# A two-helix minibinder on a bacterial nucleotidyltransferase domain

The binder covered a mixed surface on a bacterial polymerase beta nucleotidyltransferase domain-containing protein. An acidic loop lay at one side, a helix bearing charged and greasy side chains ran alongside a short strand, and a hydrophobic patch lay beyond. All structures and binding effects here were computed rather than measured, and may be mistaken.

Target sequence: MVAQEIRDIVSRFVEVVASRGIHIDKTMLYGSFATGTQTPDSDLDIAVISCDFGRDRYTEGKMLMQIAWRIDSRLHPVPVSIDSYMNDTWIPLIYEIREHGVEVS

Starting binder, 69 residues: NAYRRLIRSLLKHYRKHLPKYRRRAERARRLKRAFPPIAELYERAESLYEDLVRASEDIIAELEEELRQ

Structure prediction before any mutation:
Amino acid sequence: MVAQEIRDIVSRFVEVVASRGIHIDKTMLYGSFATGTQTPDSDLDIAVISCDFGRDRYTEGKMLMQIAWRIDSRLHPVPVSIDSYMNDTWIPLIYEIREHGVEVS
Amino acid sequence: NAYRRLIRSLLKHYRKHLPKYRRRAERARRLKRAFPPIAELYERAESLYEDLVRASEDIIAELEEELRQ
Repeated sequence: MVAQEIRDIVSRFVEVVASRGIHIDKTMLYGSFATGTQTPDSDLDIAVISCDFGRDRYTEGKMLMQIAWRIDSRLHPVPVSIDSYMNDTWIPLIYEIREHGVEVS
Repeated sequence: NAYRRLIRSLLKHYRKHLPKYRRRAERARRLKRAFPPIAELYERAESLYEDLVRASEDIIAELEEELRQ
């Protein structure tokens, strides 16, 4: 369902994130690209789930966004700690990632 | 030229998400106050969205500065 072009973009993003020493436990594509409802103006919504996240979500998020900026303008990444991914299932963002997301790494 | 188009595209995408994060943070804050016995749950949601708002605002500001150069 997810086009190879999109998987390639996400792979390049993940490679750069990993090169910064971040252990990536799971990468989830969510939003319109995950449900096949995307338009030309749609974001590539990516959740990066990592045991290295959770200490400072603001700094972690900004770092991911700065990396994404240099790869593809549609990439919209969010950092998600393992704890949040497993336990914050009622928070709308986490719910969406878990229930409608597609693992892409 | 191509670089400026890239920056405008990024701004469009981040500006689109920011109102959603702000609304969800405010809703979480309101629910936290309305339901004191379980406020800690809503504080987790508030914190998540507030962090995303701050990160997004900083990125938008950086991109706006790039357009000035």

Each candidate was made from the template, meaning the best design so far, and compared with it. Replacements always refer to the binder.

## 1. S9A

The S9A variant kept its predicted affinity. Alanine gave up a hydrogen bond to target S73, which was apparently dispensable. The starting design remained the template.

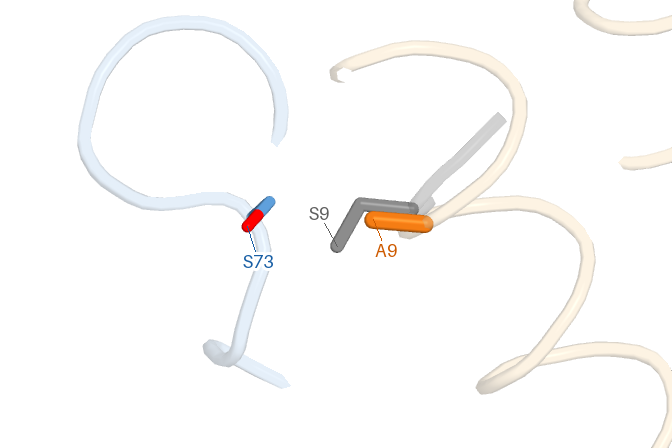
S9A beside target S73, with the old side chain gray, the new one orange and target residues blue. Here and below, any dashes link polar atoms that lie close in one sampled model; the discussion ignores those that don't recur across predictions.

## 2. L63P

Owing to L63P, the modelled complex weakened sharply. Proline still touched target W69, as leucine had, but neighbouring binder E62 lost its contacts with target Q66 and W69. Proline lacks a backbone NH and probably distorted the second helix.

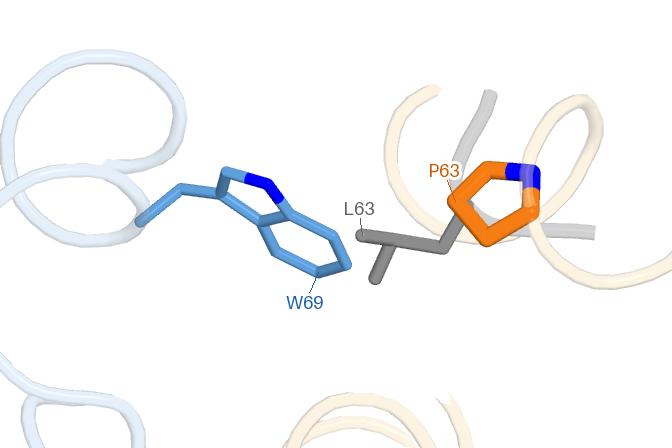
L63P beside target W69.

## 3. E62S

With E62S, the predicted association seemed to hold. Serine stayed against target W69 but lost the hydrogen bond to target Q66, suggesting that this bond added little. The template was unchanged.

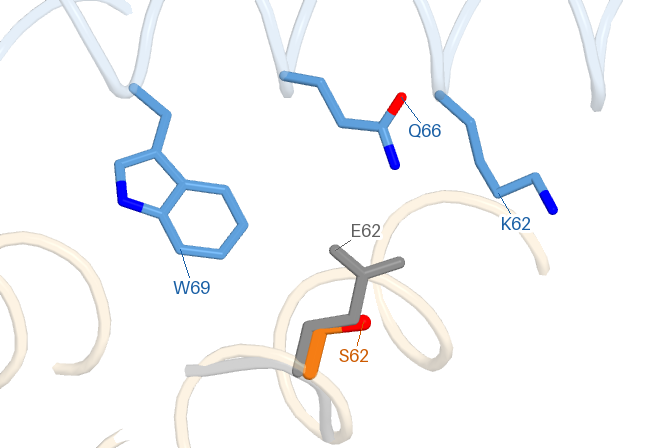
E62S with target K62, Q66 and W69.

## 4. D51Y

Introduced into the template, D51Y produced a large loss in predicted binding. Aspartate had formed a salt bridge with target R57 and rested against Y58. Tyrosine gave up the bridge and reached toward target G61, V78 and P79, while binder L48 left target I91 and I94. The bulky ring probably disturbed the neighbouring fit.

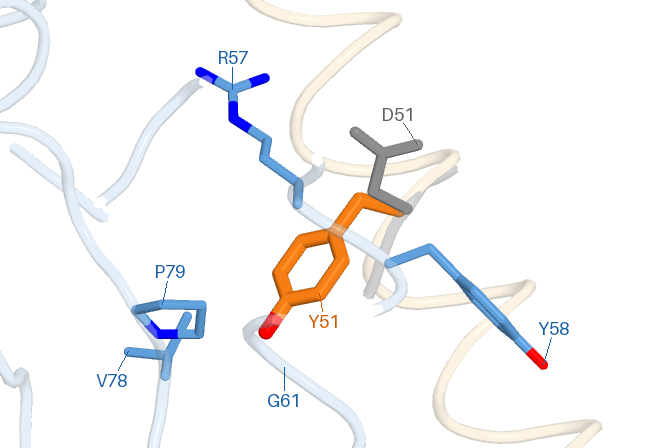
D51Y among target R57, Y58, G61, V78 and P79.

## 5. L41F

The L41F variant retained its computed affinity. Both side chains lay against target W90, and the larger ring offered no evident advantage, so it was not adopted.

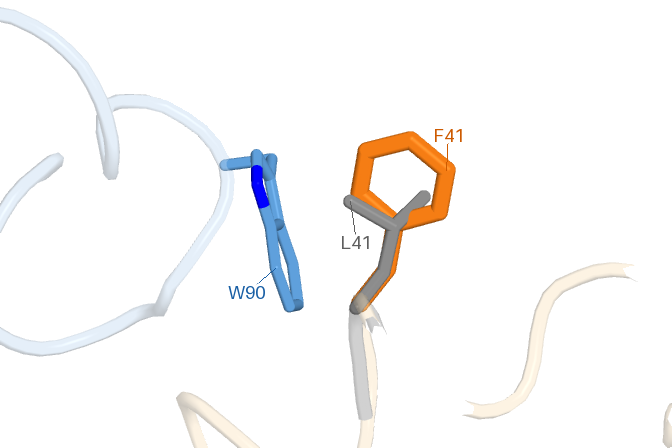
L41F beside target W90.

## 6. Y21N, R24Y, A55V, E66D

Owing to Y21N, R24Y, A55V and E66D, the predicted complex became much weaker. The shorter binder N21 and D66 lost target H76 and W69, respectively, while Y24 kept contact with target P92. Binder V55 touched target Y58 and K62 but no longer M65. The first helix also lost contacts with target W69 and S73. No single replacement could be blamed.

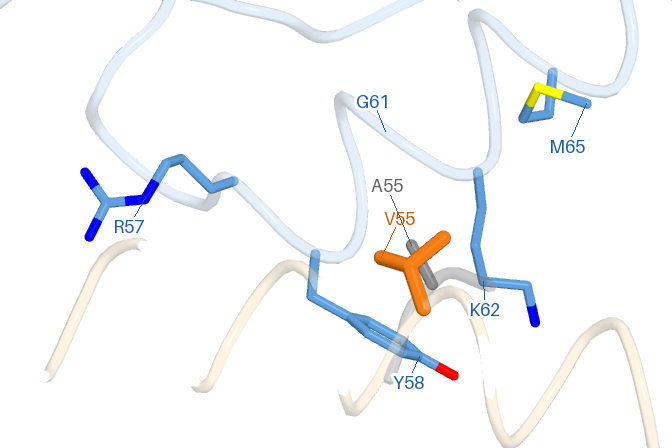
A55V with target R57, Y58, G61, K62 and M65.

## 7. L10F, K16W, R24Q, L52N

With L10F, K16W, R24Q and L52N, the modelled association seemed to deteriorate. Binder F10 added contact with target M65, but W16 gave up lysine's salt bridge to target D43 and hydrogen bond to the D41 backbone. Binder Q24 and N52 only grazed target P92 and V78, respectively. Together, these losses may have outweighed the added packing.

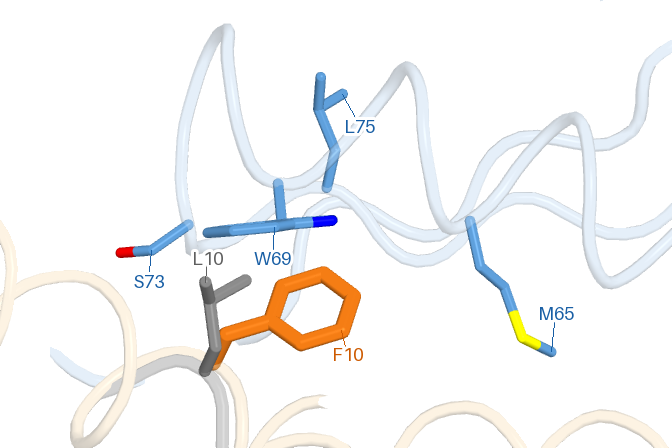
L10F among target M65, W69, S73 and L75.

## 8. S47R

In the template, S47R produced a loss in predicted binding. The backbone hydrogen bond from this position to target R57 disappeared, and the new arginine hardly reached that residue. Repulsion between the two positive charges was a plausible cause.

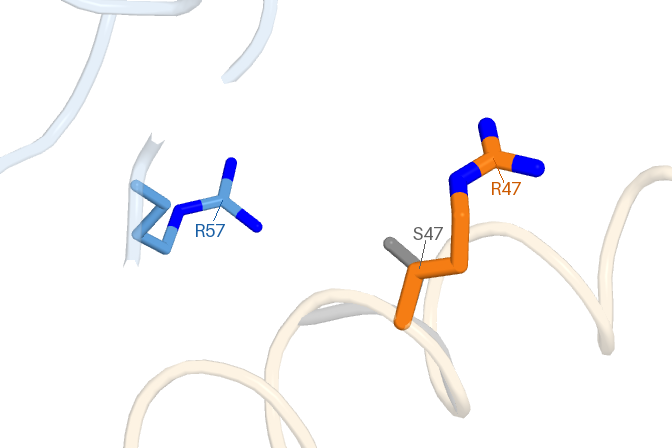
S47R beside target R57.

## 9. D51E

The D51E variant lost much of its predicted affinity. Glutamate kept the salt bridge to target R57 and added hydrogen bonds to the R57 and Y58 backbone. As with D51Y, however, binder S47 lost its backbone bond to target R57, and binder L48 left target I91. Charge alone seemed insufficient: aspartate's short reach probably let its neighbours sit properly.

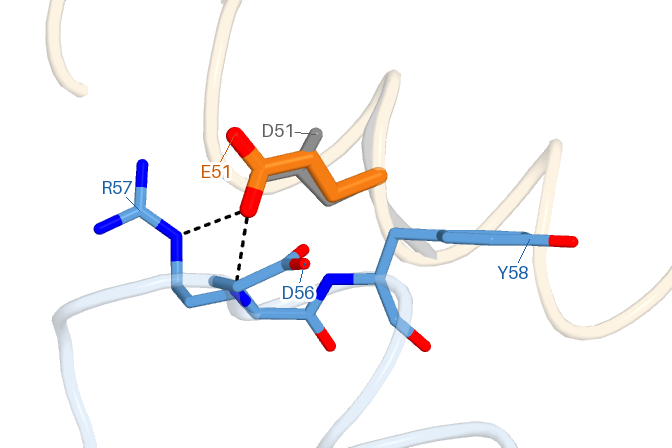
D51E with target D56, R57 and Y58.

## 10. L10M, Y49R, D51G, E66F

Owing to L10M, Y49R, D51G and E66F, the computed complex weakened severely, and no reliable binding arrangement emerged. The replacements removed the acid paired with target R57 and the tyrosine resting on target I91 and L93. They also altered two contacts with target W69, so the cause was unresolved.

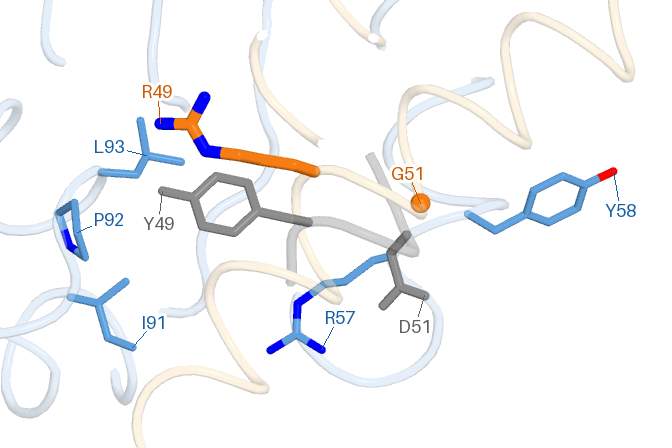
Y49R and D51G with target R57, Y58, I91, P92 and L93.

## 11. I7L, L48A, Y49A, L52M

With I7L, L48A, Y49A and L52M, the predicted association seemed to deteriorate greatly. Binder A48 touched only target R57 and A49 made no lasting contact, so both positions abandoned the patch of target I91, L93 and I94. Binder M52 moved from target V78 to G61 and P79, and L7 lost target W69. Uncovering the hydrophobic patch was a likely contributor.

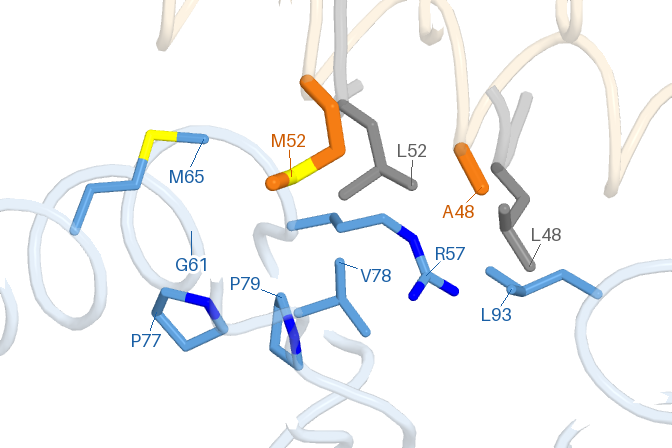
L52M and L48A with target R57, G61, M65, V78, P79 and L93.

## 12. R24Q, L41I, L48K, I59K

Introduced together, R24Q, L41I, L48K and I59K produced a large loss in predicted binding, and the binder could not be placed with confidence. Lysines replaced hydrophobic residues that had lain near target R57, I91 and I94, and against target K62 and M65. Burying positive charge beside basic residues may have been costly.

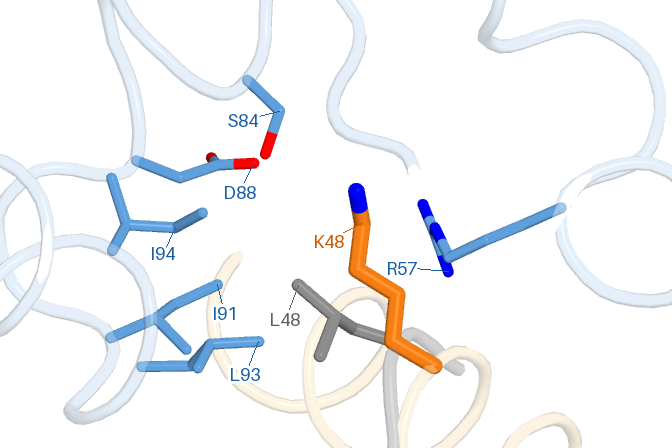
L48K near target R57, D88, I91, L93 and I94, with the variant laid onto the template's pose.

## 13. I7L, H17L, Y49W, R54I

The I7L, H17L, Y49W, R54I variant suffered a steep fall in predicted affinity, with its position left uncertain. Leucine could not supply binder H17's hydrogen bonds to target D43 and D45, and tryptophan lacked the hydroxyl with which binder Y49 likely bonded the target L93 backbone. Altered packing on target W69 and Y58 could also have mattered.

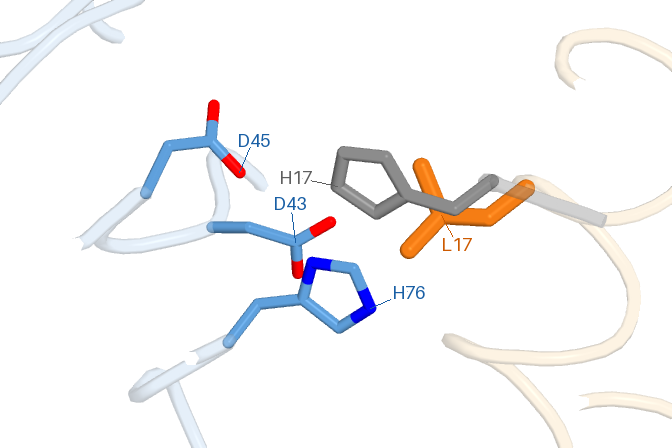
H17L with target D43, D45 and H76.

## 14. Y14S, R44H, A45L, D51E

Owing to Y14S, R44H, A45L and D51E, the modelled complex weakened drastically. The binder shifted: its S14 met target W69 instead of M65 and H76, and its L45 met target L93 instead of W90 and I91. Salt bridges to target D88 and R57 disappeared. D51E had been damaging alone, leaving the other replacements' share unclear.

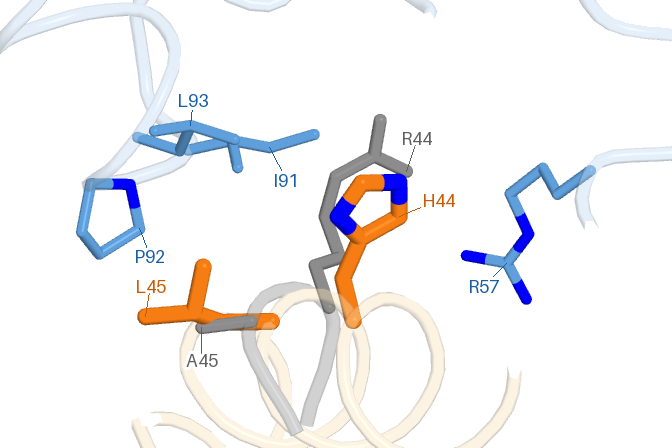
R44H and A45L with target R57, I91, P92 and L93, with the old binder laid onto the new pose.

## 15. L6I, K16N, A45M, L48E

With L6I, K16N, A45M and L48E, the computed association seemed far poorer, and no dependable placement was found. Binder position 16 lost the charge that paired with target D43, position 45 grew bulkier beside target W90, and position 48 put an acid where leucine had covered target I91 and I94. Any of these might have contributed.

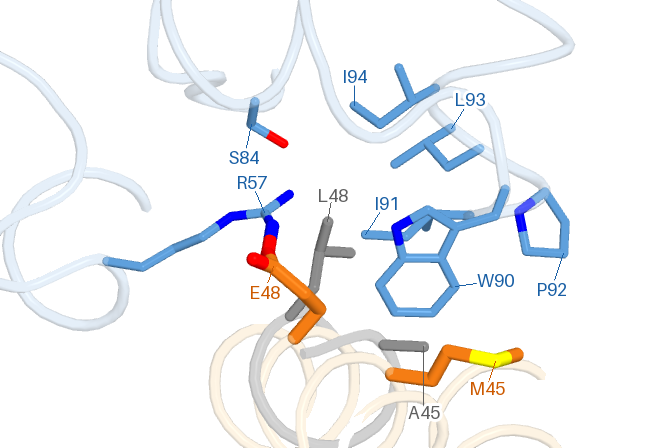
L48E and A45M with target R57, W90, I91, L93 and I94.

## 16. I59F

Introduced into the template, I59F produced a gain in predicted binding. Phenylalanine kept target M65 and Q66 and exchanged K62 for W69. Binder Y14 gained a hydrogen bond to the target L75 backbone, although binder D58 lost its salt bridge to target K62. The ring probably filled the space between methionine and tryptophan better. This candidate became the template.

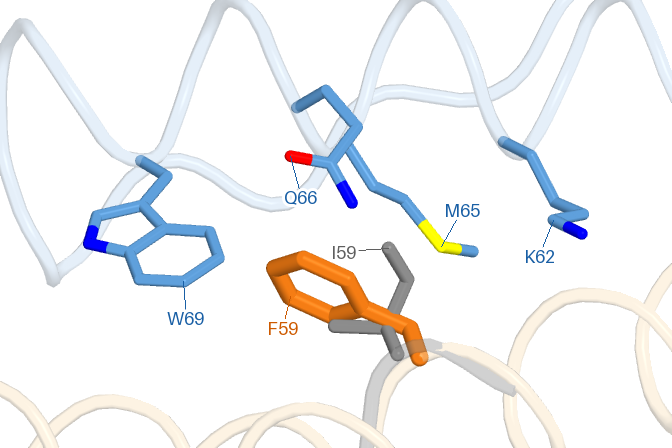
I59F among target K62, M65, Q66 and W69.

## 17. H13R, A45S, L48F, E62F

The H13R, A45S, L48F, E62F variant gained predicted affinity over the I59F template. Binder R13 formed a salt bridge with target D43 and hydrogen bonds to the D41 and S42 backbone, suiting that acidic loop. Binder F48 added target L93 to its contacts, while S45 kept target I91 but lost W90. Binder F62 traded a hydrogen bond to target Q66 for packing on Q66 and W69. All four replacements were kept, though none could be credited individually.

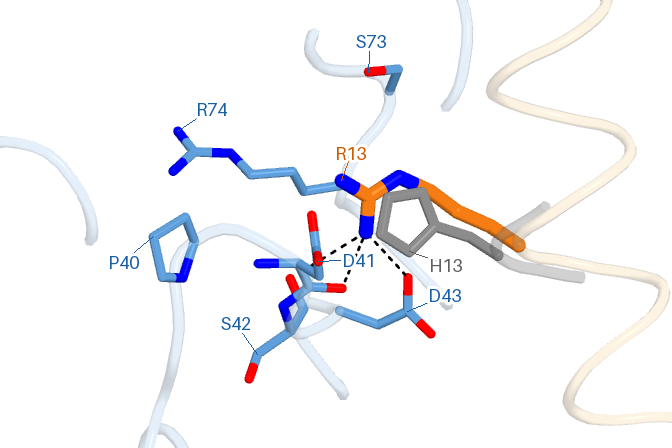
H13R with target P40, D41, S42, D43, S73 and R74.

## What the predictions favored

The best design carried H13R, A45S, L48F, I59F and E62F, and had a confidently predicted interface.

Final sequence: NAYRRLIRSLLKRYRKHLPKYRRRAERARRLKRAFPPIAELYERSESFYEDLVRASEDFIAFLEEELRQ

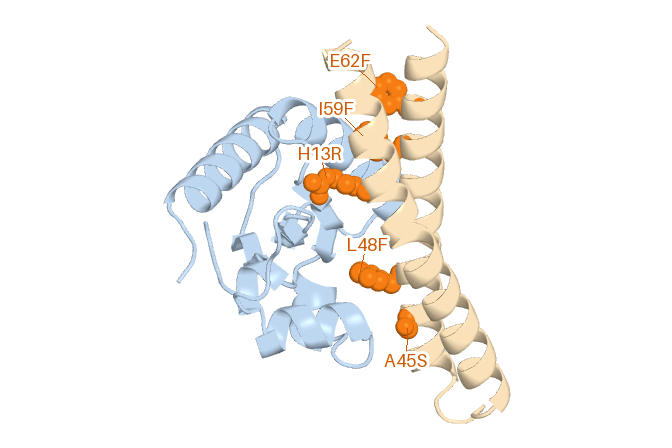
The final complex, with the target pale blue, the binder pale orange and side chains that differ from the start as orange spheres.

The predictions favored hydrophobic cover in two places. Around target M65, Q66 and W69, phenylalanine at binder position 59 had the clearest support, accompanied by L10, Y14 and F62. Over target I91, L93 and I94, the preferred design placed binder F48 and Y49.

The target's acidic loop around D43 appeared to suit basic or hydrogen-bonding side chains, supplied by binder R13, K16 and H17. Target R57 was best matched by a short acid at binder position 51, with serine at 47. Binder positions 9, 41 and 62 tolerated the single replacements tried.

The predictions argued against proline at binder position 63, arginine at 47, and glutamate or tyrosine at 51. Less certainly, because these replacements came in groups, they also disfavored small or charged side chains at 48 and 49, lysine at 59, and loss of the positive charge at 16.